Mutating a nanobody against a DUF1492 domain-containing protein

The target was a DUF1492 domain-containing protein from a Clostridiales bacterium: MNARDLLESYGDLLDKSALLARETAMCKRHMQQDAANAAHWQRKATRNLAERKRLQTQIGRRQKQLNYLLAHLPDEAQRQVLTLRYISLMSYAQISDALHFSERHIYRLHLRGVRALDALLA

The starting nanobody, numbered sequentially along its chain: QVQLQESGGGLVEAGGSLRLSCLGSGLTFSAYAMGWFRQAPGKEREFVASINSDGSITNYADSVKGRFTISRDNAKNTVYLQMSSLKPEDTAVYYCAGFSGRGRSVWGQGTQVTVSS

A model of the two together, with the target as the first chain:
Amino acid sequence: MNARDLLESYGDLLDKSALLARETAMCKRHMQQDAANAAHWQRKATRNLAERKRLQTQIGRRQKQLNYLLAHLPDEAQRQVLTLRYISLMSYAQISDALHFSERHIYRLHLRGVRALDALLA
Amino acid sequence: QVQLQESGGGLVEAGGSLRLSCLGSGLTFSAYAMGWFRQAPGKEREFVASINSDGSITNYADSVKGRFTISRDNAKNTVYLQMSSLKPEDTAVYYCAGFSGRGRSVWGQGTQVTVSS
């Protein structure tokens, strides 16, 4: 798994966990409103809870991997950009505002940071 | 779907302390990274601090390191900013923000912090 895939997967896992939580709430509403199918909705809610539990384990593992890699990235500006982009989940525009760098400079720091992390994974 | 409401702003003397709170409402607060930003009159909004979804990773602007602490309590859907050793240059409207994948964000309305010299 390369650095870009590892970095992007953290936010994706969080988004999937959020989606399952929304679906669970929907199932609980249907259980209250659709008594004839309450058992169906209960089974879906139970299945979603189990999947969310597995996701939380994956999220924890991925976070530890990213924290380790970022701590070993020597360039502070590259480390800060990658942390804000992939841990804080900020867009380039938000990072540009936060650090007072142009979006072009943020993109360049991002590119070099990802290459440096790939070298650490090699 | 996350709504954010800041509180705890006010007037404080230089050298003093203040604690900001940000209450989130929504189904999945714990799936959001959170941050504090501030905007002083006539200036661009600036990053103050950020915290990841479980609170284990934090980041701070250089101007606030050692003085400000971000934390969160996901059971209460709340994020905090503990501010100490406050300076007049910390005077600003402070905004709470939540971030999810694909660059999505949600923002609070802001709370005024004024530090008198």

All structures and binding outcomes here were predicted by computer, and none was measured in an experiment.

The first design changed Phe99 to Asn in the binder's CDR3 and was predicted to bind much worse than the starting nanobody, which remained the incumbent. The phenylalanine ring had rested against the target's Met90 and Gln94, whereas the mutant could not be placed reliably on the target. A small polar amide probably could not replace the ring's broad nonpolar surface.

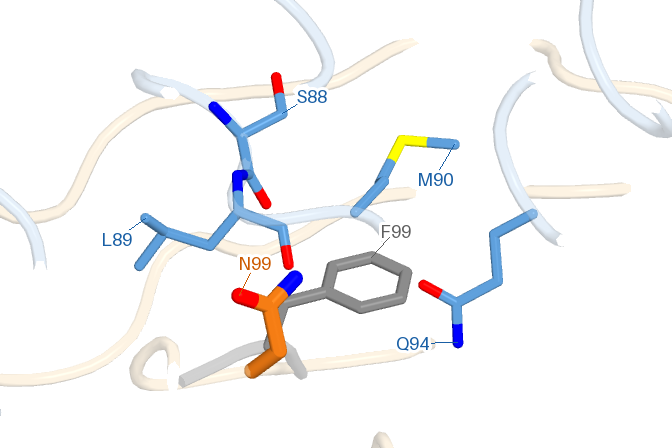
Phe99 to Asn, overlaid on the earlier pose near target Met90 and Gln94, with the old side chain gray, the new one orange and target residues blue. Throughout, dashed lines are the polar contacts of just the one model drawn; some don't hold up in repeat predictions, and the text doesn't count them.

Mutating Ser50 to Glu in CDR2 lowered predicted affinity. The serine had formed a hydrogen bond with the target's Ser88, but with glutamate no dependable binding pose emerged. Burying a negative charge near the target's Leu84 and Met90 may have been costly.

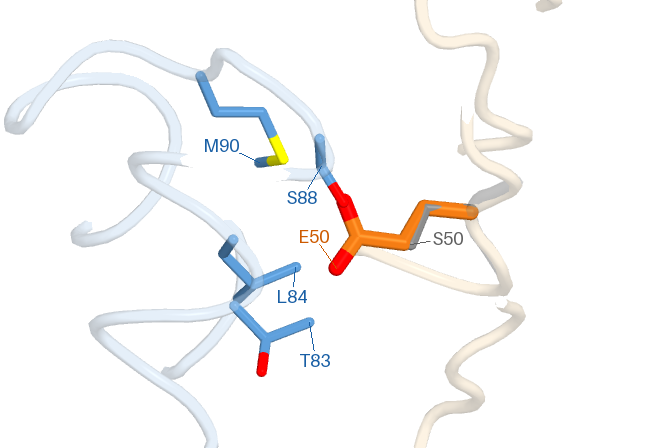
Ser50 to Glu, overlaid on the earlier pose near target Thr83, Leu84, Ser88 and Met90.

Ser105 to Lys, in CDR3, was predicted to impair binding severely. Serine had only grazed the target's Gln94, yet the lysine design had no trustworthy pose. So faint an original contact did little to explain the loss.

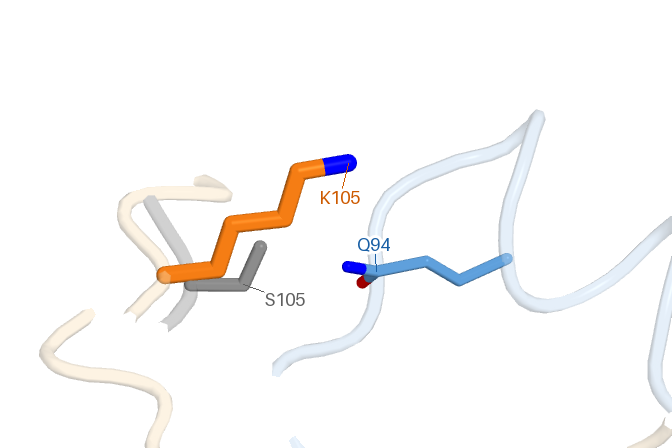
Ser105 to Lys, beside target Gln94.

With Ser105 to Arg, predicted affinity was also much lower than the incumbent's. Again, light contact with the target's Gln94 gave way to an uncertain pose. Both replacements were long and positive, so either size or charge could have been responsible.

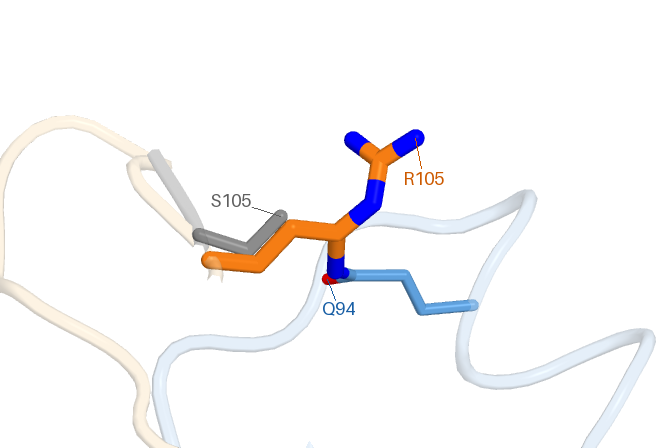
Ser105 to Arg, beside target Gln94.

A design carrying Ser105 to Phe was predicted to bind worse, though by less than the lysine and arginine designs. It too lacked a reliable pose. Since phenylalanine is neutral, charge alone could not account for the pattern, and the position more likely needed serine's small size or its hydroxyl.

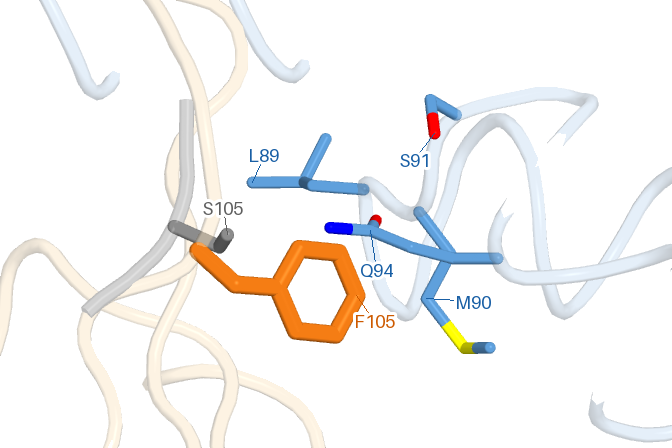
Ser105 to Phe, overlaid on the earlier pose near target Met90, Ser91 and Gln94.

Arg104 to Lys, next door in CDR3, was predicted to improve binding, and this design became the incumbent. Arginine had made no persistent contact, while the lysine's backbone formed a hydrogen bond with the target's Gln94. The binder also shifted. In its framework, Phe37 met target Leu99, Glu44 hydrogen-bonded to target His100, and Arg45 bonded to the backbone of target Asp97. Meanwhile, binder Ser50 lost its bond to Ser88 and binder Phe99 left Gln94. With the charge conserved and the new bond at 104 made by the backbone, the benefit probably came from how the loop and framework settled.

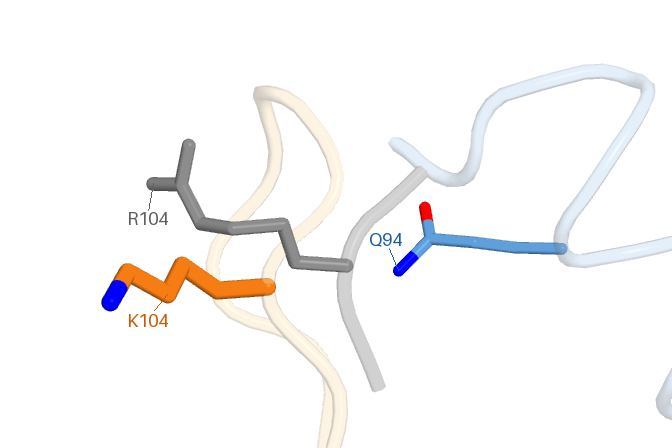
Arg104 to Lys near target Gln94, with the old binder overlaid on the new pose.

On that background, Ser50 to Gln gave much higher predicted affinity, and the design carrying both Gln50 and Lys104 became the incumbent. Ser50 had by then only brushed the target's Thr83 and Ser88. Glutamine lay against Ser88 and hydrogen-bonded to both its side chain and its backbone. The pose moved again: binder Phe37 traded target Leu99 for Leu84, Glu44 traded its bond to target His100 for packing on Phe101, Arg45 bonded to His100, and Ala33 left Ser88. Glutamine's reach and neutral amide seemed to suit the site. Unlike the similarly sized glutamate, tested on the starting sequence, it can donate hydrogen bonds as well as accept them.

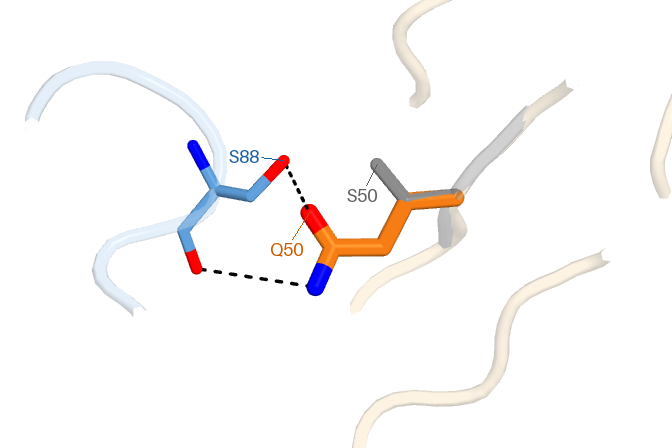
Ser50 to Gln at target Ser88, with the old binder overlaid on the new pose.

Asn59 to Tyr, in CDR2, was predicted to bind far worse than this new incumbent. Asparagine had hydrogen-bonded to the target's Gln63 and Asn67 and leaned on Ile87. Tyrosine kept the Asn67 bond and packed against all those residues plus Thr83, but lost the Gln63 bond. New contacts appeared elsewhere, including a salt bridge from binder Asp54 to target Arg52. However, binder Arg45 lost its bonds to the target backbone at Asp97 and Ala98 and its packing on His100. The added contacts apparently did not make up for those displaced.

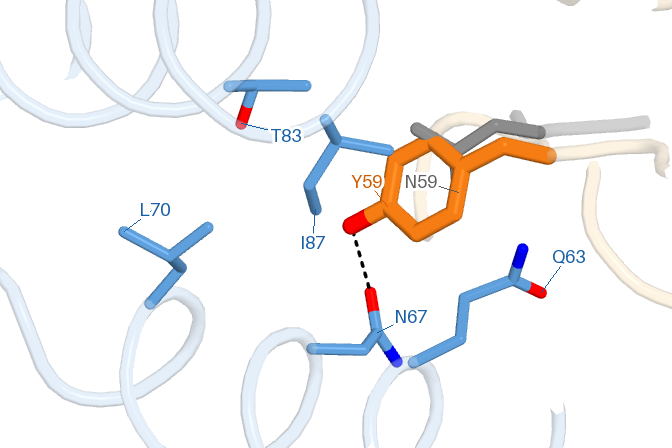
Asn59 to Tyr, among target Gln63, Asn67, Thr83 and Ile87.

Predicted affinity fell steeply with Ile57 to Phe, also in CDR2. Isoleucine had sat lightly against the target's Tyr10, Leu14, Ile59 and Gln63. The ring packed more firmly, on Leu14, Gln56 and Ile59, but the binder's nearby Asn59 lost its hydrogen bond to Gln63. Extra bulk may have disturbed that polar pairing.

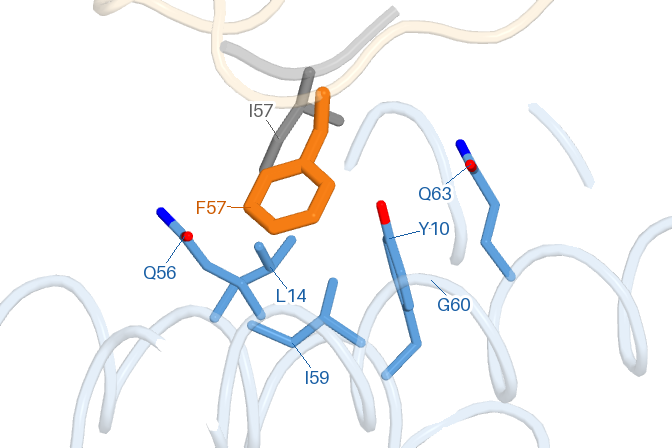
Ile57 to Phe, near target Tyr10, Leu14, Gln56, Ile59 and Gln63.

Changing Gly103 to Pro in CDR3 was predicted to impair binding greatly. Glycine's backbone had hydrogen-bonded to the target's Gln94, which proline scarcely reached. The backbone of binder Arg102 picked up a bond to Gln94, but Ser105 lost the bond it made to target Asp97 in the incumbent, and Arg45 stopped packing on target His100. Proline restricts backbone angles, so it plausibly forced the loop into a less suitable shape.

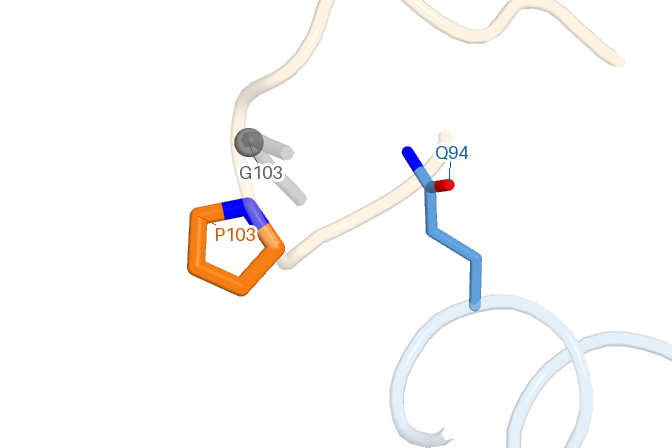
Gly103 to Pro, beside target Gln94.

The Phe99 to Leu design was predicted to bind much worse. In the incumbent, the ring lay against the target's Met90 and Gln94; with leucine, the pose could not be determined with confidence. Because leucine is also nonpolar, this suggested that the ring's size or flat shape mattered beyond hydrophobicity.

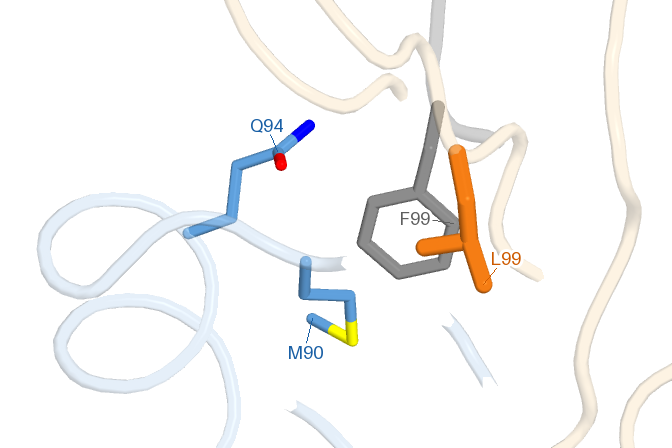
Phe99 to Leu, near target Met90 and Gln94.

Gln50 to His brought a large drop in predicted affinity. Histidine still packed against the target's Ser88 but no longer hydrogen-bonded to its side chain or backbone. Although histidine can form such bonds, its rigid ring probably could not aim its nitrogens as the flexible glutamine had aimed its amide.

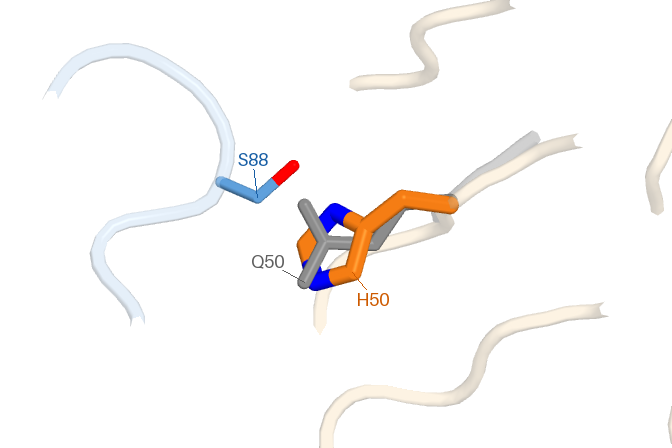
Gln50 to His, beside target Ser88.

For Gln50 to Ile, predicted binding was likewise far worse. Isoleucine kept the packing on target Ser88, but its side chain cannot form hydrogen bonds. The binder gained a salt bridge from Asp62 to target Arg79, while losing Phe37's contact with Leu84, Phe47's backbone bond to Gln80 and Asn59's bond to Gln63. Together with histidine, this implied that merely filling the space beside Ser88 was not enough.

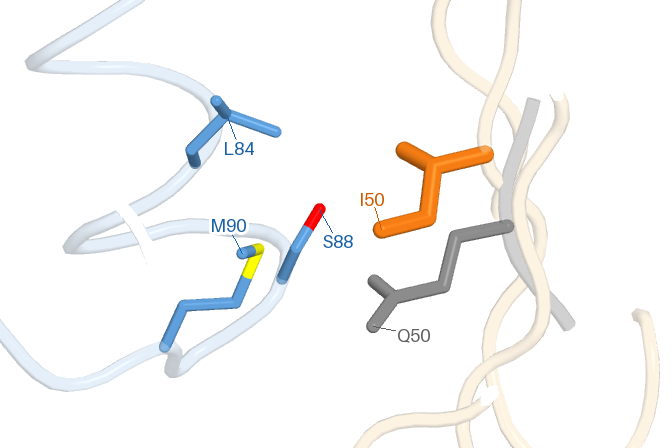
Gln50 to Ile, near target Leu84, Ser88 and Met90.

Lengthening Asn59 to Gln was predicted to impair binding substantially. The amide was preserved, but the bonds to the target's Gln63 and Asn67 and the packing on Ile87 gave way to contact with Thr83. The binder shifted, with its Glu44 leaving target Phe101 for His100 and its Phe37 returning to target Leu99. One extra methylene apparently put the amide out of register with its partners.

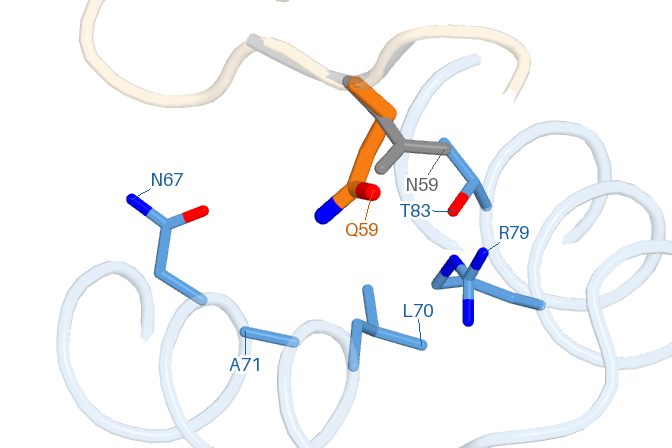
Asn59 to Gln near target Asn67, Arg79 and Thr83, with the old binder overlaid on the new pose.

Asn59 to Gly was predicted to bind worse, though less so than the tyrosine or glutamine designs. Glycine kept no lasting contact with the target's Gln63, Asn67 or Ile87, and the pose shifted, undoing several framework contacts that had arrived with Gln50. An empty position seemed less disruptive than an oversized side chain. Every replacement here had lost the Gln63 bond.

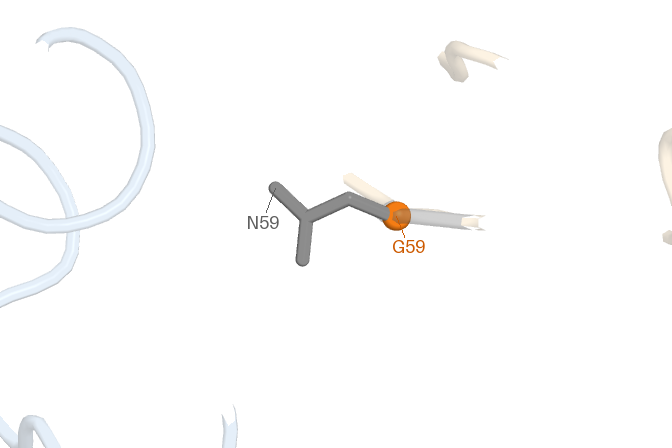
Asn59 to Gly, with the old binder overlaid on the new pose and no target residue close enough to show.

Thr58 to Ser, in CDR2, left predicted affinity essentially unchanged, and the incumbent kept its threonine. Both residues hydrogen-bonded to the target's Gln63 through their backbone, which probably explained why threonine's methyl group was dispensable.

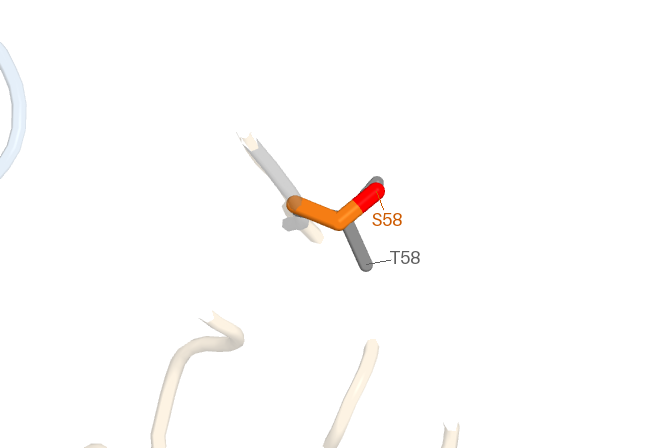
Thr58 to Ser, with no target residue close enough to show.

With Phe99 to Gln, the design was predicted to bind far worse. The ring's packing on the target's Met90 and Gln94 again gave way to an unreliable pose. Neither a short amide, a longer amide nor leucine had stood in for phenylalanine, supporting the inference that the aromatic ring itself was important.

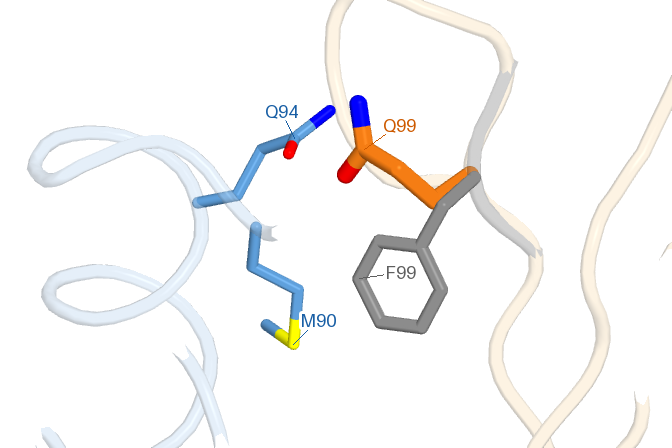
Phe99 to Gln, overlaid on the earlier pose near target Met90 and Gln94.

Gly103 to Asp gave much lower predicted affinity. The backbone hydrogen bond to the target's Gln94 survived, so the contacts did not explain the loss. Given the proline result, the loop may have depended on backbone angles or tight spacing that glycine accommodates best.

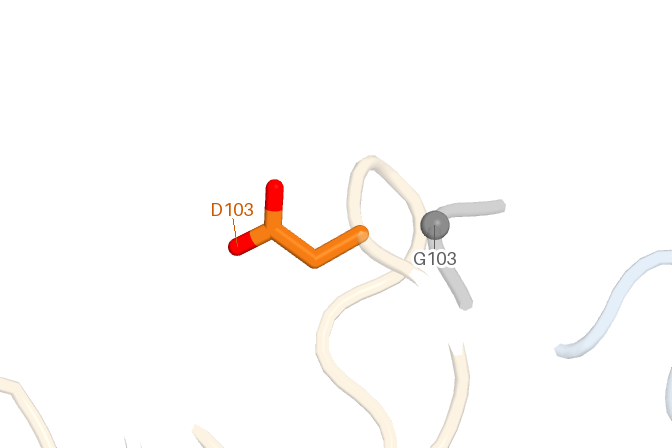
Gly103 to Asp, with the old binder overlaid on the new pose and no target residue close enough to show.

Arg102 to Leu, in CDR3, was predicted to impair binding heavily. Arginine had only skimmed the target's Ser91 and Gln94, and leucine held no contact. The binder shifted much as it had with Gly59: Phe37 left target Leu84, Glu44 left Phe101, and Arg45 lost its bond to His100. Arginine may therefore have supported the pose indirectly.

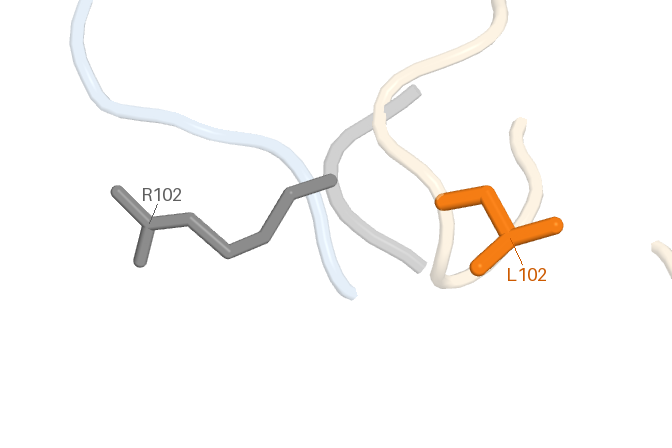
Arg102 to Leu, with the old binder overlaid on the new pose and no target residue close enough to show.

The best design overall combined Arg104 to Lys with Ser50 to Gln. It had a confidently modelled interface and was predicted to bind much better than the starting nanobody: QVQLQESGGGLVEAGGSLRLSCLGSGLTFSAYAMGWFRQAPGKEREFVAQINSDGSITNYADSVKGRFTISRDNAKNTVYLQMSSLKPEDTAVYYCAGFSGRGKSVWGQGTQVTVSS

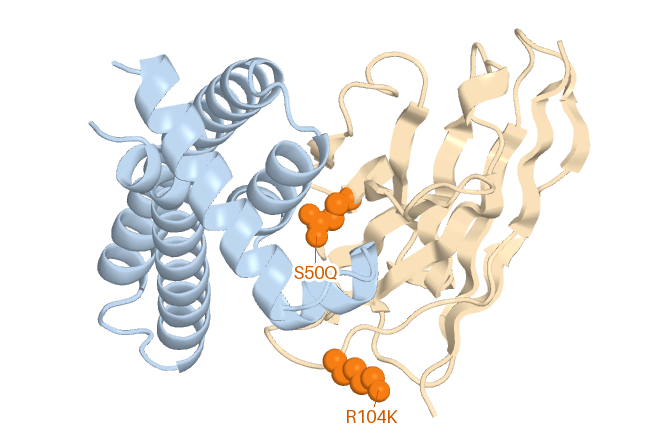
The final complex, with the target pale blue, the binder pale orange, and the binder's Gln50 and Lys104 side chains as orange spheres.

Against this target, the predictions favored precisely sized, neutral amides in CDR2: Gln50 to bond with target Ser88, and Asn59 to bond with target Gln63 and Asn67. In CDR3 they favored aromatic Phe99 against target Met90 and Gln94, flexible Gly103 presenting its backbone to Gln94, and small, polar Ser105 bonding to target Asp97. Lysine was preferred to arginine at binder position 104, and arginine to leucine at 102, while 58 accepted threonine or serine.

The binder's framework also carried much of the modelled interface, although it was never mutated. Aromatic Phe37, Phe47 and Trp107 covered a nonpolar patch formed by target Leu84, Met90 and Ala98, and binder Arg45 bonded to target His100 and the backbone of Asp97 and Ala98. The predictions argued against added bulk at binder positions 57, 59 and 105, against replacing Phe99 or Gly103, and against giving up the hydrogen bonds at 50 and 59 in exchange for packing.